Client: The target is a RanBP2-type domain-containing protein from the Fusarium sambucinum species complex: MAPITGIIDIHKNWRCDCGTINSIAEKYCTNCKEPRKKGSHALTHNNLKIGTLGTVFTDGREHWLYDKYSVDAYNLVVAEGC

The starting antibody Fv, numbered sequentially along each chain, is: VH: QVQLVQSGAEVKKPGSSVKVSCKASGYTFIYYHIHWVRQAPGQGLEWMGWIIPQNGITQYNEKFKGRVTITADKSTSTAYMELSSLRSEDTAVYYCAREDNGLDYWGQGTTVTVSS VL: DIQMTQSPSSLSASVGDRVTITCKASQNINLRLAWYQQKPGKAPKSLISSFFILQSGVPSRFSGSGSGTDFTLTISSLQPEDFATYFCQQHNNLPSTFGQGTKVEIK

Folding the sequences together gives this model.
């Protein structure tokens, strides 16, 4: 399986269409057993939505679409010490 | 069927405040971020600010610094925008919109008229 | 702040015409550009999101293209329901900013 590319460091979890939150390491939802697909949410460790899965290529590579100002807002809060 | 339903039109005097509500339905409110955008008569669109309903974090357009407050109530799935110290140039239609790599669903708009 | 400049400000076209509207950003916005349609008295409607993704329920005659600072909305064959004002929006930097709009009118 090709490595996941373009995953930014703060992207720790994903939300399935069924609502279940899964670790980024889980390619399949732990509840509904469906693979993550276009529209799955990209989440931080505290489950803030920072983007969505745009494409899963046939070789297993994933293209996540990050909302830059959500990422910047999260990084600013973390940098300021909570 | 994602829907954002805003509170009704308001007529206000200069110097007063207005608070517009935006009730979300058809999706899980805390999963998505809410933006506020206004449009003066015959004018383009102007971004005012946004909120992360999950944790209440906001950011505002510097143009409105000190006059705009955006809040969210998770229990009612409702976002609010309050604009204070109203001026005649604040006369506009105010929209809430849901974010998903752009603003994918918009409220119907709330007309705020500021006149002496 | 990033300025978004649309061209033209207005245009007249006939049903069946190919229409192009351009949007220029004052700096690179990393393909974080959206397009909206607005009819009089109505809220804007999302047409195309970041990376030129066509929104659900939007006809395939609408498409987005571009790179860097220069972006284009294309309507391949204009229909009667497409007479409206169109706006671009960058969402790469805060404050998010919109183009001034392009009014598409019947010829």
């Amino acid at each position: 399986m090709a490595p996941i590319t373009g995953i930014i460091d703060i992207h720790k979890n994903w939300r399935c269409d069924c609502g279940t939150i899964n670790s980024i390491a889980e390619k399949y939802c732990t509840n509904c057993k469906e693979p993550r697909k276009k529209g799955s949410h990209a989440l931080t460790h505290n489950n803030l939505k920072i983007g969505t899965l745009g494409t899963v290529f046939t070789d297993g590579r994933e293209h996540w679409l990050y909302d830059k100002y959500s990422v910047d807002a999260y990084n600013l809060v973390v940098a300021e010490g909570c | 069927q994602v829907q954002l339903v805003q509170s009704g039109a308001e007529v206000k005097k200069p110097g007063s405040s207005v608070k517009v509500s935006c009730k979300a339905s058809g999706y899980t409110f805390i999963y998505y971020h809410i933006h506020w955008v206004r449009q003066a008569p015959g004018q383009g669109l102007e971004w005012m600010g946004w909120i992360i309903p999950q944790n209440g974090i906001t950011q505002y357009n510097e143009k409105f610094k000190g006059r705009v407050t955006i809040t969210a109530d998770k229990s009612t799935s409702t976002a609010y925008m309050e604009l204070s110290s109203l001026r005649s140039e604040d006369t506009a239609v105010y929209y809430c919109a849901r974010e998903d790599n752009g603003l994918d669903y918009w409220g119907q708009g709330t007309t705020v008229t500021v006149s002496s | 702040d990033i300025q978004m400049t649309q061209s033209p400000s207005s245009l007249s076209a006939s049903v069946g015409d190919r229409v192009t509207i351009t949007c220029k950003a004052s700096q690179n916005i990393n393909l974080r550009l959206a397009w909206y349609q607005q009819k009089p008295g109505k809220a804007p409607k999302s047409l195309i999101s970041s990376f030129f993704i066509l929104q659900s329920g939007v006809p395939s005659r609408f498409s987005g293209s571009g790179s860097g600072t220069d972006f284009t909305l294309t309507i391949s064959s204009l229909q009667p329901e497409d007479f409206a004002t169109y706006f671009c929006q960058q969402h790469n930097n805060l404050p998010s900013t919109f183009g001034q709009g392009t009014k598409v009118e019947i010829k």

Consultant: None of these binders has been made or tested; all structures and binding effects are predictions.

Client: Explain what VH E99P does to binding.

Consultant: It is predicted to impair binding. VH Glu99, in CDR-H3, sits close to the like charge of target Asp67. Proline removes that charge, but the variant has no reliable pose, perhaps because the rigid ring distorts the loop. The starting design remains the reference.

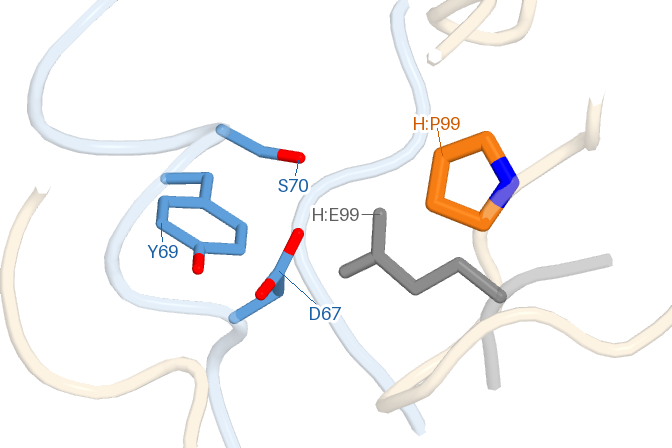
VH E99P near target Asp67, Tyr69 and Ser70, with the old side chain gray, the new one orange and target residues blue. Dashes in these pictures mark polar contacts in a single prediction; the description keeps to bonds found in a majority of the models.

Client: Is VL I53W/H91L a gain or a loss?

Consultant: A predicted gain, and the new reference. In CDR-L2, Ile53 only grazes target Lys38 and Leu65, whereas the broader tryptophan lies against both and Gly54. In CDR-L3, His91 rests on target Tyr69, which leucine only brushes in this pose. The added surface may help, but neither substitution can be credited separately.

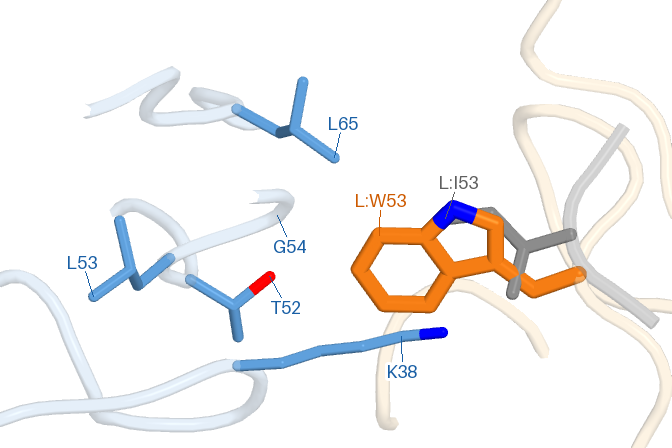
VL I53W with target Lys38, Thr52, Leu53, Gly54 and Leu65.

Client: State whether VH E99L is favourable or unfavourable.

Consultant: Favourable in the model, so it is carried forward. Leucine replaces the acid near target Asp67 and packs against both Asp67 and Tyr69. Since proline also removes the charge yet fares worse, the benefit probably comes from relieving repulsion with a side chain that fills the space and suits the backbone.

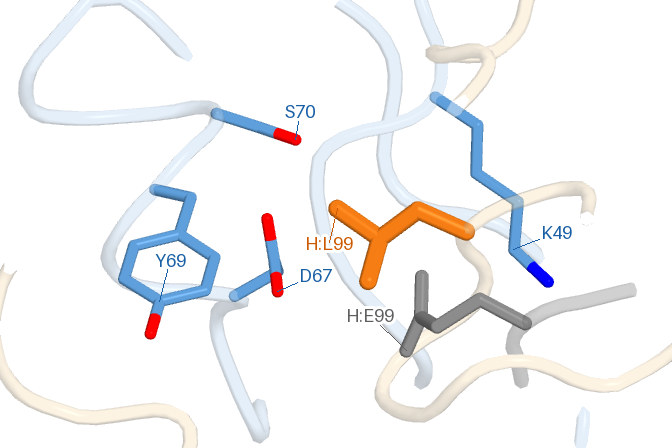
VH E99L with target Lys49, Asp67, Tyr69 and Ser70.

Client: Determine whether binding rises after VH I30P with VL R32K.

Consultant: No, predicted binding falls sharply, and the reference stands. VH Ile30 has only a glancing contact with target Leu48, but VL Arg32, in CDR-L1, hydrogen-bonds to the backbone of target Tyr66 and lies along Lys68. No dependable pose emerges. Proline could bend CDR-H1, or the shorter lysine could miss the bond; this round cannot separate them.

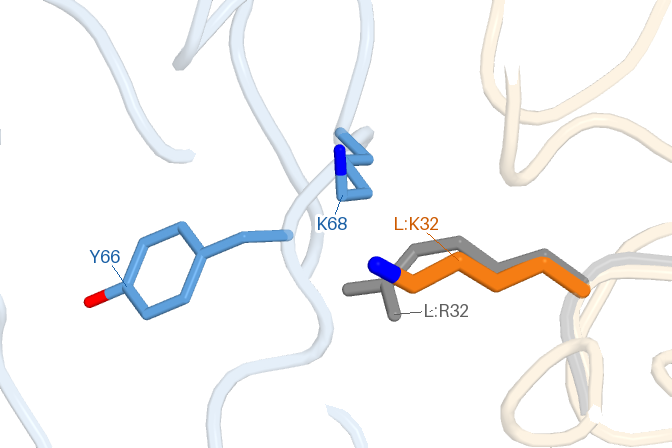
VL R32K, with the variant laid onto the earlier design's pose, beside target Tyr66 and Lys68.

Client: Assess whether VL R32N is likely to gain or lose affinity.

Consultant: It is expected to lose a great deal, and is dropped. This time the arginine alone is replaced, and again the complex cannot be placed with confidence. Asparagine can donate hydrogen bonds, but is probably too short to reach the target Tyr66 backbone while covering Lys68.

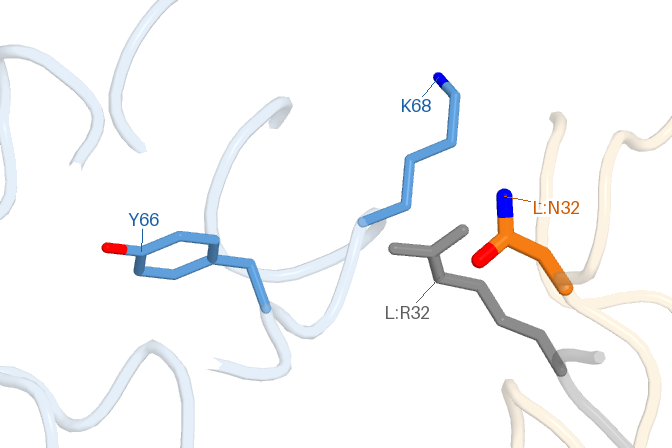
VL R32N beside target Tyr66 and Lys68.

Client: Explain the effect of VL S96V.

Consultant: It greatly impairs predicted binding, so serine stays. VL Ser96, in CDR-L3, both touches target Tyr69 and hydrogen-bonds to it. Valine keeps the contact but has no hydroxyl for the bond. That suggests Tyr69 needs a polar partner here, although valine's branching may also fit poorly.

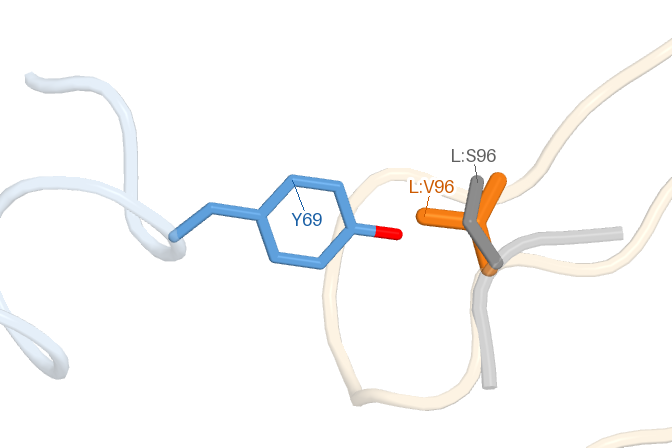
VL S96V beside target Tyr69.

Client: Would you call VL L91F/S96T a gain or a loss?

Consultant: Seemingly a large predicted loss, with no trustworthy pose, and neither is kept. In the reference, VL Leu91 now packs against target Tyr69, as does Ser96. Threonine retains a hydroxyl, but both replacements add bulk around the same ring. Crowding is plausible, though either substitution could be responsible.

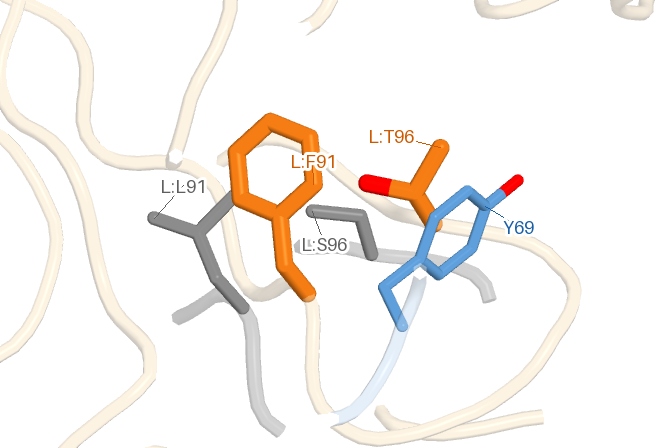
VL L91F/S96T around target Tyr69.

Client: State whether VH Y32F/W50H is favourable.

Consultant: Strongly unfavourable in the prediction, so it is set aside. In CDR-H1, phenylalanine keeps Tyr32's contact with target Lys49 and adds His41. In CDR-H2, Trp50 lies on target Ala73, while the smaller histidine meets Tyr69 instead. VH Tyr31 also loses a backbone hydrogen bond to target Lys49, and VH Ile52 leaves Leu48. The interface seems to shift, but the cause is not isolated.

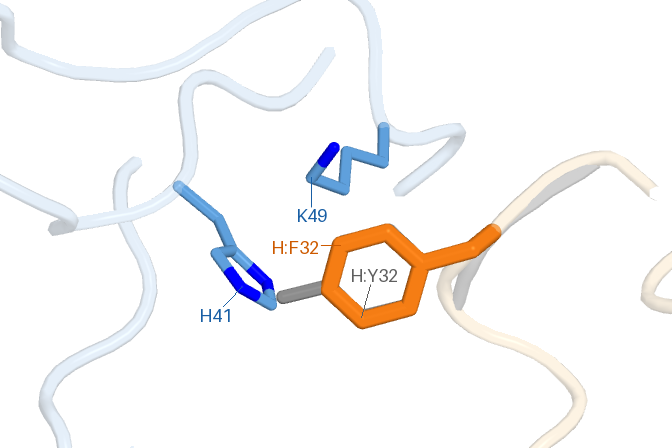
VH Y32F with target His41 and Lys49, the old binder laid onto the new pose.

Client: Determine whether binding rises with VH D100G and VL L91S.

Consultant: No, computed binding drops steeply, and the reference is unchanged. VH Asp100 forms a salt bridge with target Lys49, and VL Leu91 supplies a nonpolar contact to target Tyr69. Glycine cannot make the bridge, and serine offers little surface. With both changed and no convincing pose, their shares are unknown.

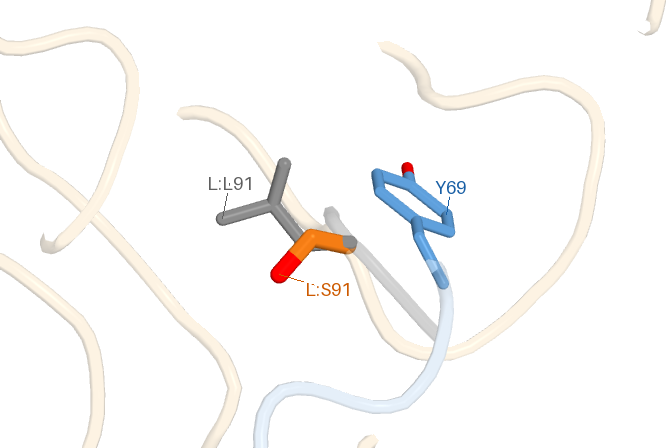
VL L91S beside target Tyr69.

Client: Assess the likely affinity of VH W50I.

Consultant: A large loss is expected, so tryptophan stays. Its ring reaches target Ala73, whereas isoleucine makes no lasting contact with the target. VH Ile52 again leaves target Leu48, and VH Asp100 loses its packing against Lys49. Hydrophobicity alone appears insufficient; the broad ring probably helps seat neighbouring residues too.

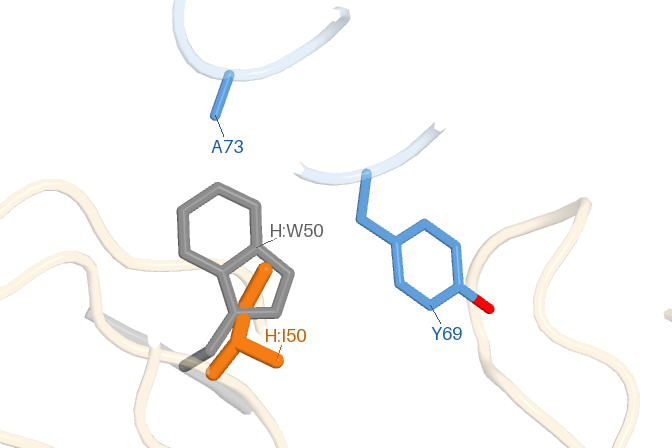
VH W50I with target Tyr69 and Ala73.

Client: Explain what VH H35F does.

Consultant: It enhances predicted binding and joins the reference. Both histidine and phenylalanine at this CDR-H1 position pack against target Tyr69, so the less polar ring may simply be a better neighbour for it. Nearby, VH Tyr32 gains a hydrogen bond to target His41, while VH Tyr31 gains contact with Arg15 and gives up its backbone bond to Lys49.

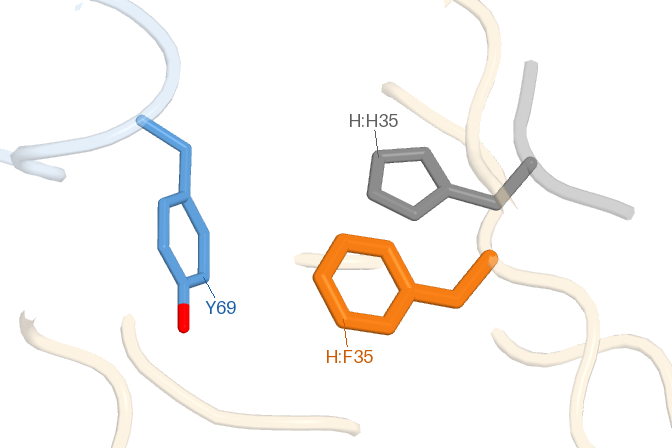
VH H35F beside target Tyr69.

Client: In your view, is VH Y31L/Q54E a gain or a loss?

Consultant: A heavy loss in the model, and it goes no further. VH Tyr31 covers target Arg15 and His41; leucine keeps Arg15 but trades His41 for Lys49. VH Gln54 hydrogen-bonds to the backbone of target Asn46, whereas glutamate merely skims Leu48. Losing either the aromatic ring or the amide's hydrogen-bond donor could explain it.

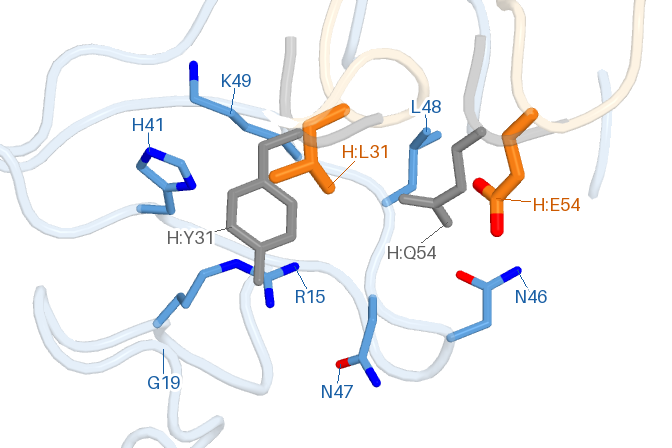
VH Y31L/Q54E with target Arg15, Gly19, His41, Asn46, Asn47, Leu48 and Lys49.

Client: State whether VL R32Y is favourable or unfavourable.

Consultant: Very unfavourable, by prediction, and arginine is retained. Tyrosine preserves both the bond to the target Tyr66 backbone and the contact with Lys68, so the local contacts do not explain the loss. Farther away, VH Tyr32 and His33 lose hydrogen bonds to target His41 and Ser70, though other bonds form. Arginine's particular shape and charge may matter together.

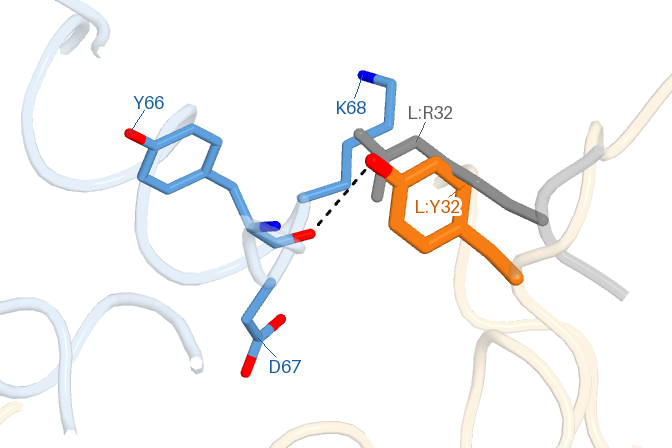
VL R32Y with target Tyr66, Asp67 and Lys68.

Client: Determine whether binding rises after VH Y32D with VL W53N.

Consultant: Yes, it is predicted to rise, and both enter the reference. VH Tyr32 bonds to target His41 and rests on His41 and Lys49; aspartate exchanges this for a salt bridge to Lys49, which VH Asp100 also engages. VL Asn53 only brushes target Lys38 and Leu65, giving up the tryptophan's packing. The charge pair is a plausible benefit, though not isolated, and the large VL ring appears dispensable here.

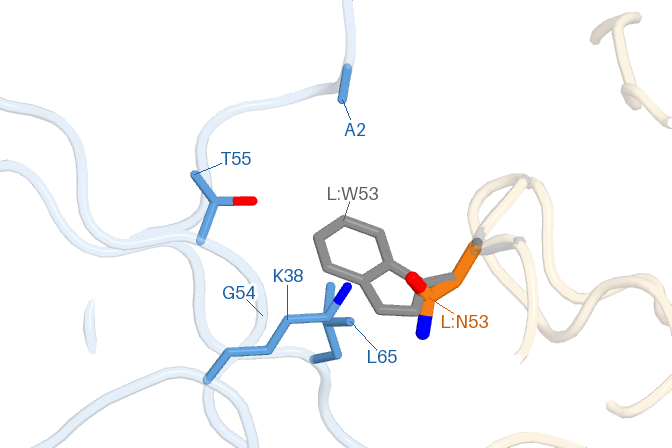
VL W53N with target Ala2, Lys38, Gly54, Thr55 and Leu65.

Client: Assess whether VH N55F is likely to gain or lose affinity.

Consultant: It is predicted to gain, and becomes the reference. Asn55, in CDR-H2, has no consistent target contact, while phenylalanine settles against target Leu48, Val77 and Cys82. Covering this nonpolar patch probably drives the gain. VH Ile57 also picks up target Leu76 and Glu80, and VH Gln54 moves its hydrogen bond from the Asn46 backbone to that of Asn47.

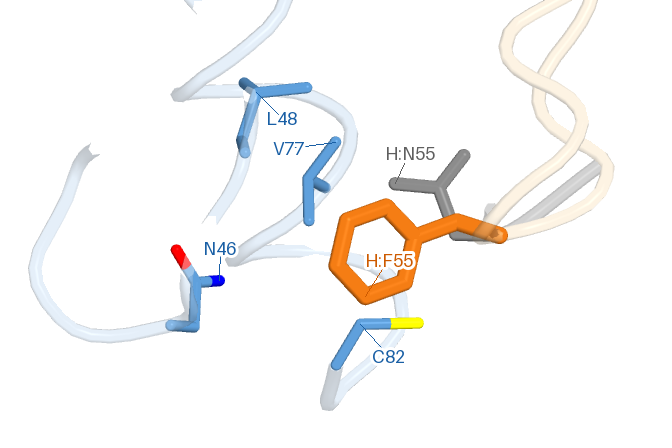
VH N55F with target Asn46, Leu48, Val77 and Cys82.

Client: Explain what VH N101H does to binding.

Consultant: It leaves predicted binding about the same, so asparagine stays. VH Asn101 hydrogen-bonds to the backbones of target Leu65 and Tyr66 and touches Asp67. Histidine keeps the Leu65 bond, swaps the Tyr66 bond for one to Thr52, and packs more widely. However, VH Leu99 loses contact with target Tyr69, and VL Asn92 loses its bond to Lys68. The changes may cancel.

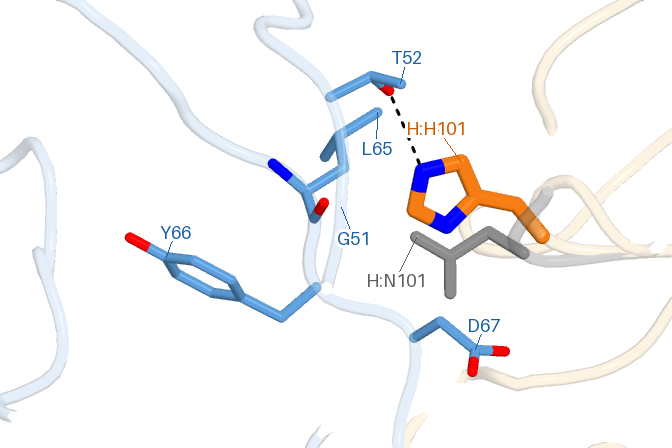
VH N101H with target Gly51, Thr52, Leu65, Tyr66 and Asp67.

Client: Is VH F55H with VL N93Q a gain or a loss?

Consultant: Seemingly a loss in predicted binding, and neither is adopted. VH His55 still meets target Val77 and Cys82 but misses Leu48. VL Gln93 keeps Asn93's backbone hydrogen bond to target Tyr69, while neighbouring VL Asn92 loses hold of Lys68. A more polar ring may suit the nonpolar patch less well, but the VL substitution could contribute.

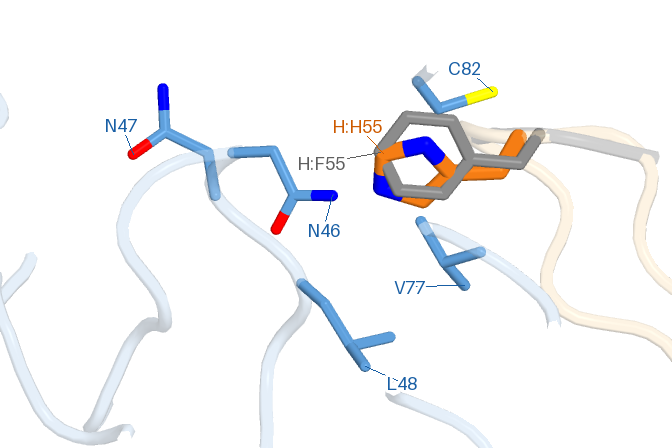
VH F55H with target Asn46, Asn47, Leu48, Val77 and Cys82.

Client: State whether VL N92D is favourable or unfavourable.

Consultant: Neither; it looks neutral in the model, and the reference holds. VL Asn92 packs against target Lys68 and bonds to it through its own backbone. Aspartate keeps only the backbone bond and forms no salt bridge, while VL Arg32 loses its bond to target Tyr66. An acid beside a lysine does not guarantee a useful pair.

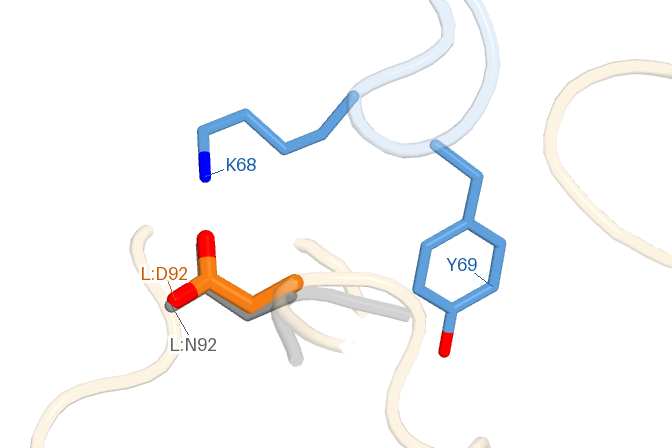
VL N92D with target Lys68 and Tyr69.

Client: Which design is best overall?

Consultant: The reference from the VH N55F round, carrying VH Y32D/H35F/N55F/E99L and VL I53N/H91L. It is predicted to bind far better than the start, with a confidently modelled interface. Its sequence is: VH: QVQLVQSGAEVKKPGSSVKVSCKASGYTFIYDHIFWVRQAPGQGLEWMGWIIPQFGITQYNEKFKGRVTITADKSTSTAYMELSSLRSEDTAVYYCARLDNGLDYWGQGTTVTVSS VL: DIQMTQSPSSLSASVGDRVTITCKASQNINLRLAWYQQKPGKAPKSLISSFFNLQSGVPSRFSGSGSGTDFTLTISSLQPEDFATYFCQQLNNLPSTFGQGTKVEIK

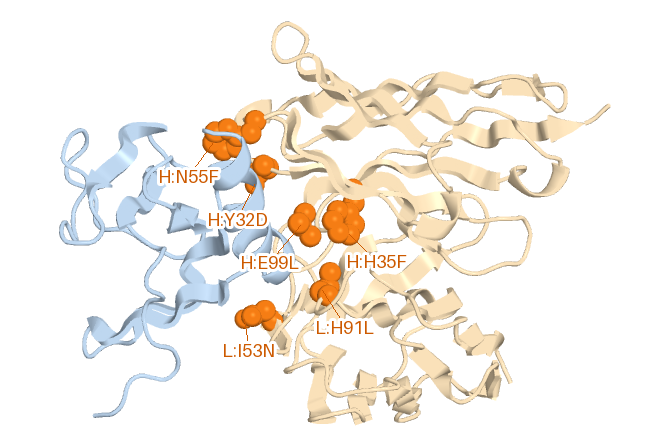
The whole final complex, with the target pale blue, the binder pale orange and side chains that differ from the start as orange spheres.

Client: What does this target want from a binder?

Consultant: The predictions favour enclosing target Tyr69 with nonpolar side chains, including VH Phe35, Trp50 and Leu99 and VL Leu91, plus the small hydrogen-bonding VL Ser96. They favour a hydrophobic ring at VH 55 over target Leu48, Val77 and Cys82, and leucine over glutamate beside target Asp67.

Around that core, the best design pairs acids at VH 32 and 100 with target Lys49, lays VH Tyr31 on Arg15 and His41, and bonds to the target backbone through VH Gln54, VH Asn101 and VL Arg32. That arginine outperforms every replacement tried, whereas VH 101 tolerates histidine and VL 92 aspartate.

The predictions argue against proline at VH 99, a smaller side chain at VH 50, and valine or added bulk around VL 96. Removing the acid at VH 100, or the ring at VH 31 or the amide at VH 54, also looks risky, though those losses appear only in paired substitutions.